Side-chain replacements in a nanobody designed against virB7

The starting design was a nanobody (VHH) modelled against a largely helical surface of the type IV secretion system putative lipoprotein virB7 from Saprospirales. Every structure and binding effect described here was a computational prediction, not a measurement.

Target sequence: MKKNILFLSIAALLAACQPREQAAQQQIREEIAALEKQIIEAEDAGKKPDAAVELVEKTLQYAKQYPQDTLTPNLLFKAADVARGAKEYGKAIQLWGQVWRKYETHPQAPMALFLQGFTFDSDLRKASMAKKYYSQFLQKYPNDPLADQVKQLLSVVDENPEDLVKKFETE

Starting nanobody sequence: EVQLVESGGGLVQPGGSLRLSCVGSGRTTLMYERGWYRQAPGQEPEFLARIATSGSTYYADSVKGRFTISRDLAKSTVYLQMDYLKPEDTAVYYCNAERRRRGLDAWGQGTQVTVSS

Structure prediction before any mutation:
Amino acid sequence: MKKNILFLSIAALLAACQPREQAAQQQIREEIAALEKQIIEAEDAGKKPDAAVELVEKTLQYAKQYPQDTLTPNLLFKAADVARGAKEYGKAIQLWGQVWRKYETHPQAPMALFLQGFTFDSDLRKASMAKKYYSQFLQKYPNDPLADQVKQLLSVVDENPEDLVKKFETE
Amino acid sequence: EVQLVESGGGLVQPGGSLRLSCVGSGRTTLMYERGWYRQAPGQEPEFLARIATSGSTYYADSVKGRFTISRDLAKSTVYLQMDYLKPEDTAVYYCNAERRRRGLDAWGQGTQVTVSS
Repeated sequence: MKKNILFLSIAALLAACQPREQAAQQQIREEIAALEKQIIEAEDAGKKPDAAVELVEKTLQYAKQYPQDTLTPNLLFKAADVARGAKEYGKAIQLWGQVWRKYETHPQAPMALFLQGFTFDSDLRKASMAKKYYSQFLQKYPNDPLADQVKQLLSVVDENPEDLVKKFETE
Repeated sequence: EVQLVESGGGLVQPGGSLRLSCVGSGRTTLMYERGWYRQAPGQEPEFLARIATSGSTYYADSVKGRFTISRDLAKSTVYLQMDYLKPEDTAVYYCNAERRRRGLDAWGQGTQVTVSS
């Protein structure tokens, strides 16, 4: 009789914990979604820098707490895009790196790897780093629909005349 | 250089739908943000929608909920799905490709959309 009461008590405790964890998880998702809405409505993450910072921080928290949630790679991907829009290029590159390294088969993983290279190419103007990530994309995702376009970008990454003009202007 | 060709315009009744296409060629369209604008006679061009390289989308308030931008990366094509069309949507519709930080823009020649009974 006492053993049966003990087993029932343990089962009741486990049942009571799941709804609270699910509610906490959903609340963080809703907070992220509200921040995303502010940024989309502003049409530019750079116009909402505090919202962009908070979205990145909450998304990193979510990914740490719920790494197995099926939404986590998409949330990381979108947070990286927000970070890039807010000119937080290092954070954007870090967040996209988590997507393809931790979630290699996720549909957004090839785009995430590409966007690391593209951010080095377009925003940071680091051609050698851009080449590294574009080459890694082609090695890892050779059949992705982006592959032909990434090959094209790789072949011309050193030919950006705007970067050459800027170098002359600053010397 | 990027070359852009629009298609899918035409005559449609009020409340109807059209799907515009914009095929890009030349340099990869991944280097550019792709967008849609329209211009009615005697008016300044109006921004409608934009799709960033990441796939994030942005809309003008005048078309939110009625227009949807999308893309096919393999075909270097961007689409504008236009629903619940009104006579005031009558205009020439242009797609563009721009690098916002570099000032390099390309524009299509435009496609006419006419919403009329």

Residues were numbered sequentially along each chain, not by an antibody scheme. All three binding loops (CDRs) met the target. In CDR1, Leu30 lay against target Phe114, Leu146 and Gln149, and Thr28 and Met31 against target Leu153. In CDR2, Thr53 rested on target Phe114 and Phe118, while Ser54 and Ser56 hydrogen-bonded to target Asp81. In CDR3, Arg101 reached target Asp123 and Arg102 met target Arg125. Framework Leu73 touched target Leu146. Each trial modified the incumbent, the best design up to that point.

Trial 1. When the replacement of serine 54 to valine was made in CDR2, predicted affinity fell. Ser54 had hydrogen-bonded to target Asp81, whereas the variant could not be placed reliably on the target. Valine has no hydroxyl to offer a carboxylate, which plausibly explained the loss. The starting design remained the incumbent.

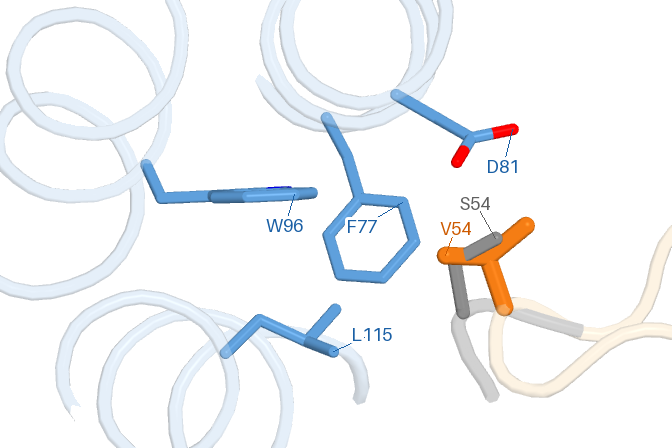
Serine 54 to valine, with the old side chain in gray, the new one in orange, and target Phe77, Asp81, Trp96 and Leu115 in blue. Only one of the repeated predictions is pictured each time, with dashes for its possible hydrogen bonds; the discussion ignores those that don't recur across predictions.

Trial 2. The pairing of threonine 53 to isoleucine in CDR2 with arginine 101 to serine in CDR3 was predicted to outperform the incumbent by far. Ile53 lay against target Leu115 and Phe118, where threonine had met Phe114 and Phe118, giving a nonpolar patch a fully nonpolar partner. Ser101 hydrogen-bonded to target Ser122, giving up arginine's bonds to target Tyr89 and Asp123 but also its closeness to the like charge of target Lys87. The binder shifted, bringing Arg27 onto target Val156 and Met31 onto target Phe118 and Asp121. Neither replacement could be credited alone, and both were carried forward.

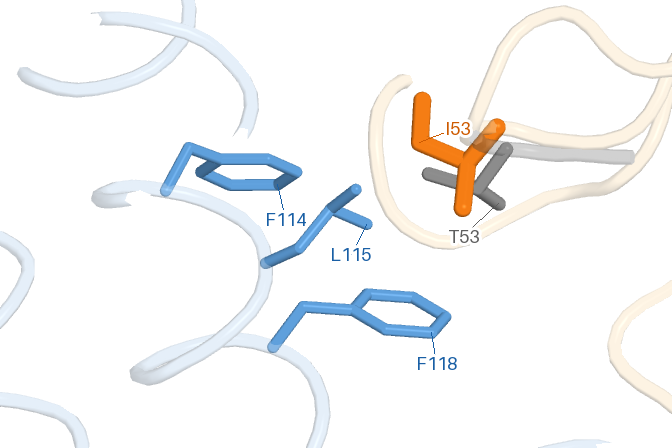
Threonine 53 to isoleucine, with target Phe114, Leu115 and Phe118.

Trial 3. With serine 101 to threonine in place, the binder appeared to match the incumbent in predicted affinity. Threonine kept the hydrogen bond to target Ser122 and added backbone-mediated bonds with target Ser122 and Arg125. These brought no clear benefit, suggesting that either small hydroxyl residue sufficed. Ser101 was retained.

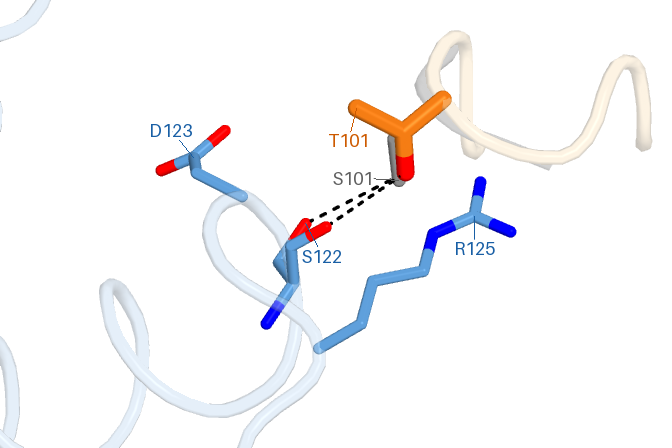
Serine 101 to threonine, with target Ser122, Asp123 and Arg125.

Trial 4. When glycine 26 to leucine in CDR1 and serine 101 to asparagine in CDR3 were introduced together, predicted affinity fell sharply. Gly26 had only grazed target Gln152, whereas Leu26 reached target Phe168. Asn101 bonded to target Asp123 instead of Ser122. The binder moved toward the target's C-terminal residues, and Arg27 left target Val156 while Met31 left target Phe118 and Asp121. The new contacts apparently did not compensate, although the two replacements' effects could not be separated. Neither was kept.

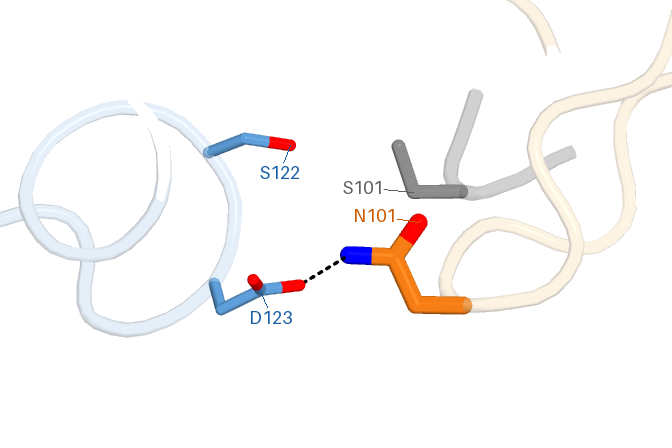
Serine 101 to asparagine, with target Ser122 and Asp123.

Trial 5. The replacement of threonine 28 to isoleucine in CDR1 was predicted to underperform the incumbent by a wide margin. Thr28 had lightly touched target Leu153 and Val156, while isoleucine engaged target Leu153, Leu164 and Phe168. In the altered pose, Arg27 lost target Val156 and Met31 lost target Asp121 and Ser122. Local hydrophobic packing seemed to have come at the neighbours' expense, and Thr28 stayed.

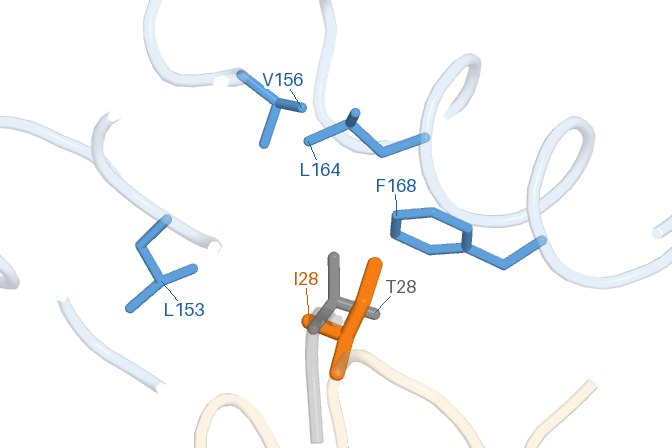
Threonine 28 to isoleucine, with target Leu153, Val156, Leu164 and Phe168.

Trial 6. With arginine 50 to isoleucine in CDR2 and arginine 102 to phenylalanine in CDR3, the binder appeared far weaker than the incumbent in the prediction. Arg50 had brushed target Glu43, and Arg102 had lain against target Arg125 despite their like charges. No dependable pose emerged, so contacts could not show which exchange of charge for hydrophobicity mattered. Both were discarded.

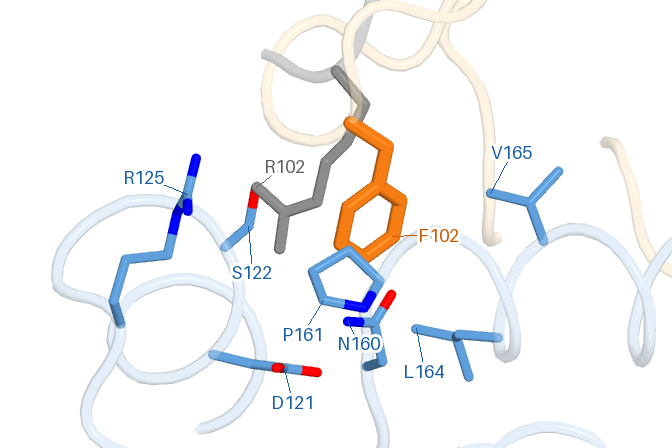
Arginine 102 to phenylalanine, with target residues including Asp121, Ser122, Arg125 and Asn160.

Trial 7. When arginine 27 to isoleucine was introduced in CDR1, predicted affinity dropped steeply. Arg27 had lain along target Gln152 and Val156 and formed a salt bridge with target Glu159. Isoleucine, shorter and uncharged, kept only Gln152 among these and met target Phe168. The binder shifted, separating Met31 from target Ser122 and framework Ala74 from target Pro145. Arginine's reach may have helped position the loop, and it was retained.

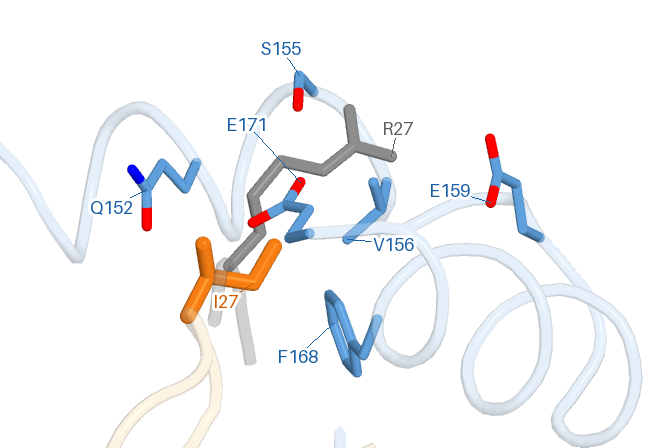
Arginine 27 to isoleucine, with target residues including Gln152, Val156, Glu159 and Phe168.

Trial 8. The replacement of serine 54 to aspartate in CDR2 stood far below the incumbent in computed binding. Ser54 had sat against target Phe77 and hydrogen-bonded to target Asp81. The variant yielded no trustworthy pose, but repulsion between the new carboxylate and that of Asp81 was a likely cause. The incumbent was unchanged.

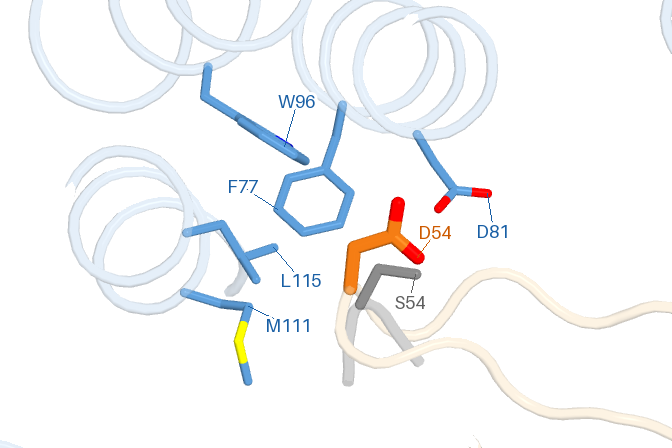
Serine 54 to aspartate, with target Phe77, Asp81, Trp96, Met111 and Leu115.

Trial 9. With arginine 27 to leucine in place, the binder was predicted to fall well short of the incumbent. Leucine settled against target Gln149, Gln152 and Leu153, without arginine's contacts to target Val156 and Glu159. As the pose changed, Arg99 gained a hydrogen bond to target Ser122, but Met31 lost target Asp121 and Ser122. Like isoleucine, leucine seemed unable to hold CDR1 in position, and it was dropped.

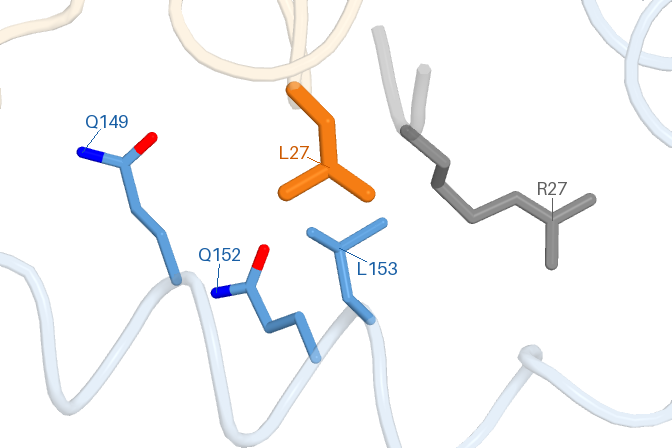
Arginine 27 to leucine, with the old binder laid onto the new pose beside target Gln149, Gln152 and Leu153.

Trial 10. When threonine 28 to phenylalanine was put into CDR1, predicted affinity fell greatly. The ring replaced threonine's glancing contacts with packing against target Gln152, Leu153, Val156 and Phe168. The binder moved, taking Arg27 off target Val156, Met31 off target Asp121 and Ala74 off target Pro145. Together with trial 5, this suggested that hydrophobic bulk here displaced the loop. Thr28 was kept.

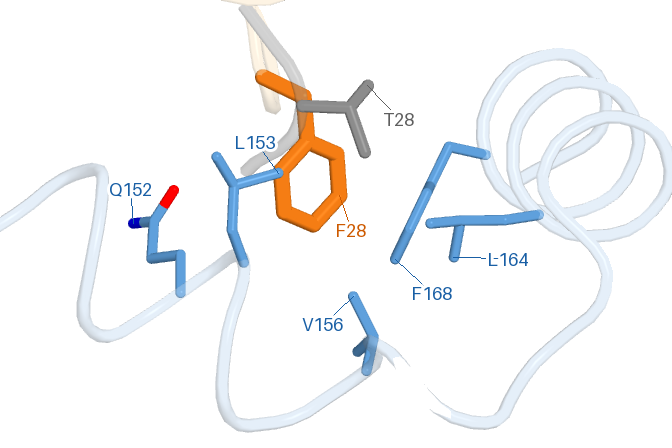
Threonine 28 to phenylalanine, with target Gln152, Leu153, Val156, Leu164 and Phe168.

Trial 11. The replacement of threonine 57 to isoleucine in CDR2 was predicted to outperform the incumbent. Neither residue made a persistent contact with the target. Elsewhere, Leu30 gained packing against target Val150, and Ile53 exchanged target Leu115 for Met111. The effect may have been indirect, since the contacts did not clearly explain it. This design became the incumbent.

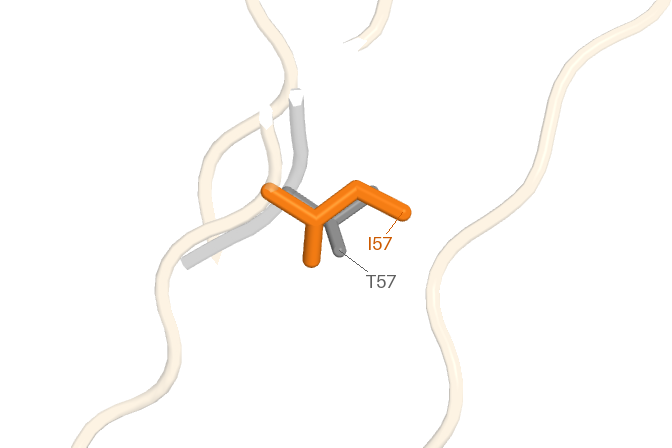
Threonine 57 to isoleucine, with no target residue near enough to be drawn.

Trial 12. With arginine 27 to histidine in CDR1, the modelled binder appeared to underperform the incumbent severely. Arg27 had rested on target Gln152 and Val156, whereas histidine hydrogen-bonded to target Gln149 and Gln152. The shifted pose gave Glu33 a salt bridge to target Arg84, but Leu30 lost target Val150 and Met31 lost target Asp121 and Ser122. Polarity alone apparently could not substitute for arginine's length, and histidine was not adopted.

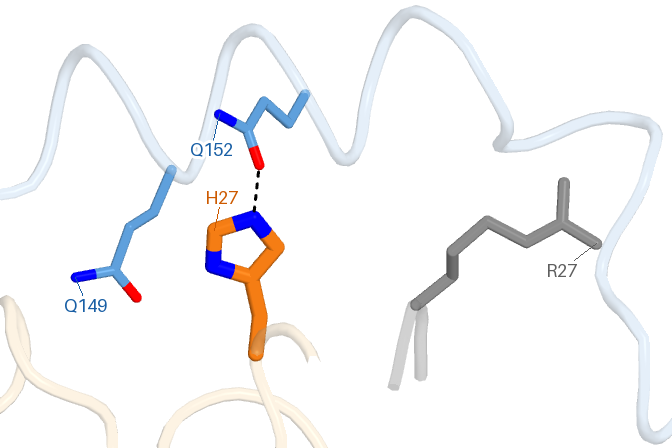
Arginine 27 to histidine, with the old binder laid onto the new pose beside target Gln149 and Gln152.

Trial 13. When arginine 27 to leucine was put into the binder now carrying Ile57, predicted affinity fell sharply. Leucine again met target Gln149, Gln152 and Leu153 but not Val156, and the accompanying shift pulled Met31 from target Phe118, Asp121 and Ser122. Arg27 showed no salt bridge to target Glu159 in this incumbent, so lost packing and loop placement offered the more consistent explanation. Arg27 stayed.

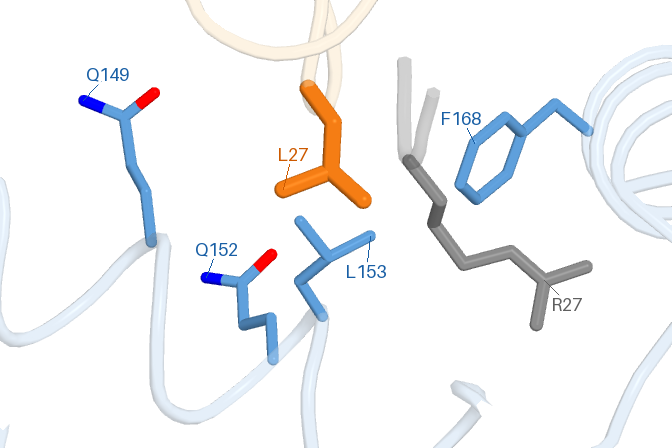
Arginine 27 to leucine, with the old binder laid onto the new pose beside target Gln149, Gln152, Leu153 and Phe168.

Trial 14. The replacement of serine 54 to asparagine in CDR2 ranked far below the incumbent in predicted binding. Asparagine preserved the hydrogen bond to target Asp81 but leaned on target Leu115 instead of Phe77. Ile53 traded target Met111 for Phe114, and Ser56 lost its own bond to target Asp81. The site therefore seemed to require small size as well as a hydrogen-bond donor. Ser54 was retained.

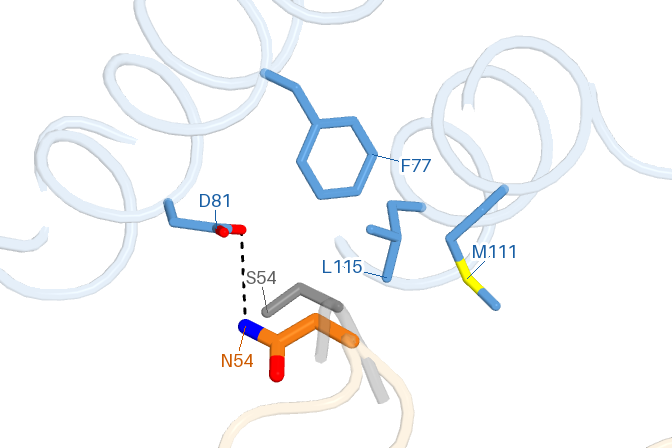
Serine 54 to asparagine, with target Phe77, Asp81, Met111 and Leu115.

Trial 15. With arginine 99 to asparagine in CDR3, the binder was predicted to outbind the incumbent. Arg99 had scarcely reached target Asp121, whereas asparagine hydrogen-bonded to target Ser122, taking over that partner from Ser101. Thr28 gained packing against target Leu153, Thr29 bonded to target Gln149, and Ile53 returned from target Met111 to Leu115. A compact amide probably suited this polar edge better than a long, loosely engaged side chain. The replacement was carried forward.

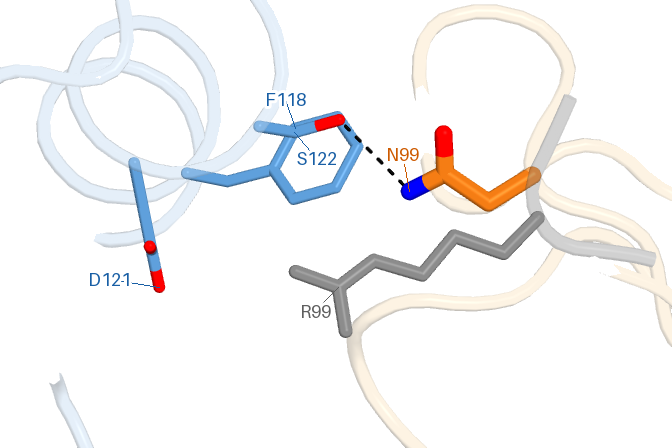
Arginine 99 to asparagine, with target Phe118, Asp121 and Ser122.

Trial 16. When arginine 102 to phenylalanine was introduced alone in CDR3, predicted affinity dropped steeply. Although close to the like charge of target Arg125, Arg102 had formed a salt bridge with target Asp121 and a hydrogen bond to its backbone. Phenylalanine lay against target Ser122, Arg125 and Asn160 but could make neither bond. In CDR1, Arg27 also lost target Gln152 and Val156. These losses probably outweighed any relief from repulsion, and the incumbent stood.

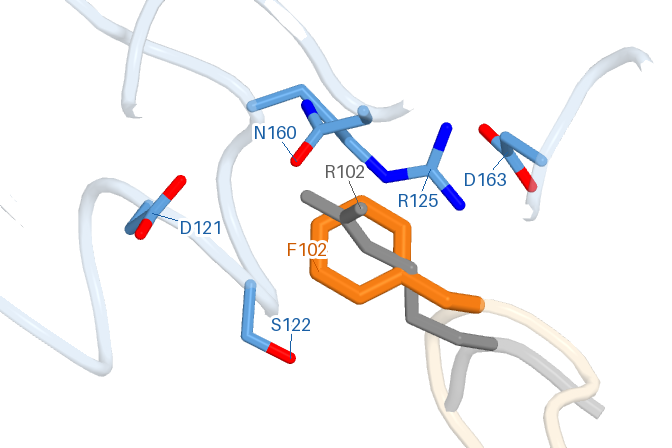
Arginine 102 to phenylalanine, with target Asp121, Ser122, Arg125, Asn160 and Asp163.

The best design was that of trial 15, which combined threonine 53 to isoleucine, threonine 57 to isoleucine, arginine 99 to asparagine and arginine 101 to serine. It was predicted to bind far better than the starting design, and its interface was modelled with confidence.

Final nanobody sequence: EVQLVESGGGLVQPGGSLRLSCVGSGRTTLMYERGWYRQAPGQEPEFLARIAISGSIYYADSVKGRFTISRDLAKSTVYLQMDYLKPEDTAVYYCNAENRSRGLDAWGQGTQVTVSS

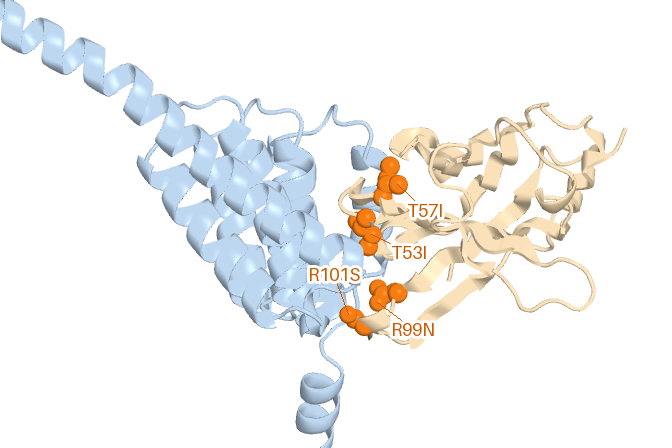
The whole final complex, with the target in pale blue, the binder in pale orange and the side chains that differ from the start as orange spheres.

Overall, the predictions favored a nonpolar centre, with binder Leu30, Met31, Ile53 and Leu73 covering target Phe114, Leu115, Phe118, Leu146, Val150 and Leu153. Around it they favored compact polar side chains: Ser54 and Ser56 at target Asp81, Asn99 at target Ser122, and serine or threonine at binder position 101, although the benefit of Ser101 was never separated from that of Ile53. Long arginines were preferred at binder position 27, along target Gln152 and Val156, and at position 102, paired with target Asp121. Binder Ile57 helped without steady contact. The predictions disfavored larger or acidic residues at binder position 54, shorter ones at 27, hydrophobic bulk at 28 and phenylalanine at 102. They also argued against gaining contacts around target Phe168 at the cost of those made by binder Arg27 and Met31.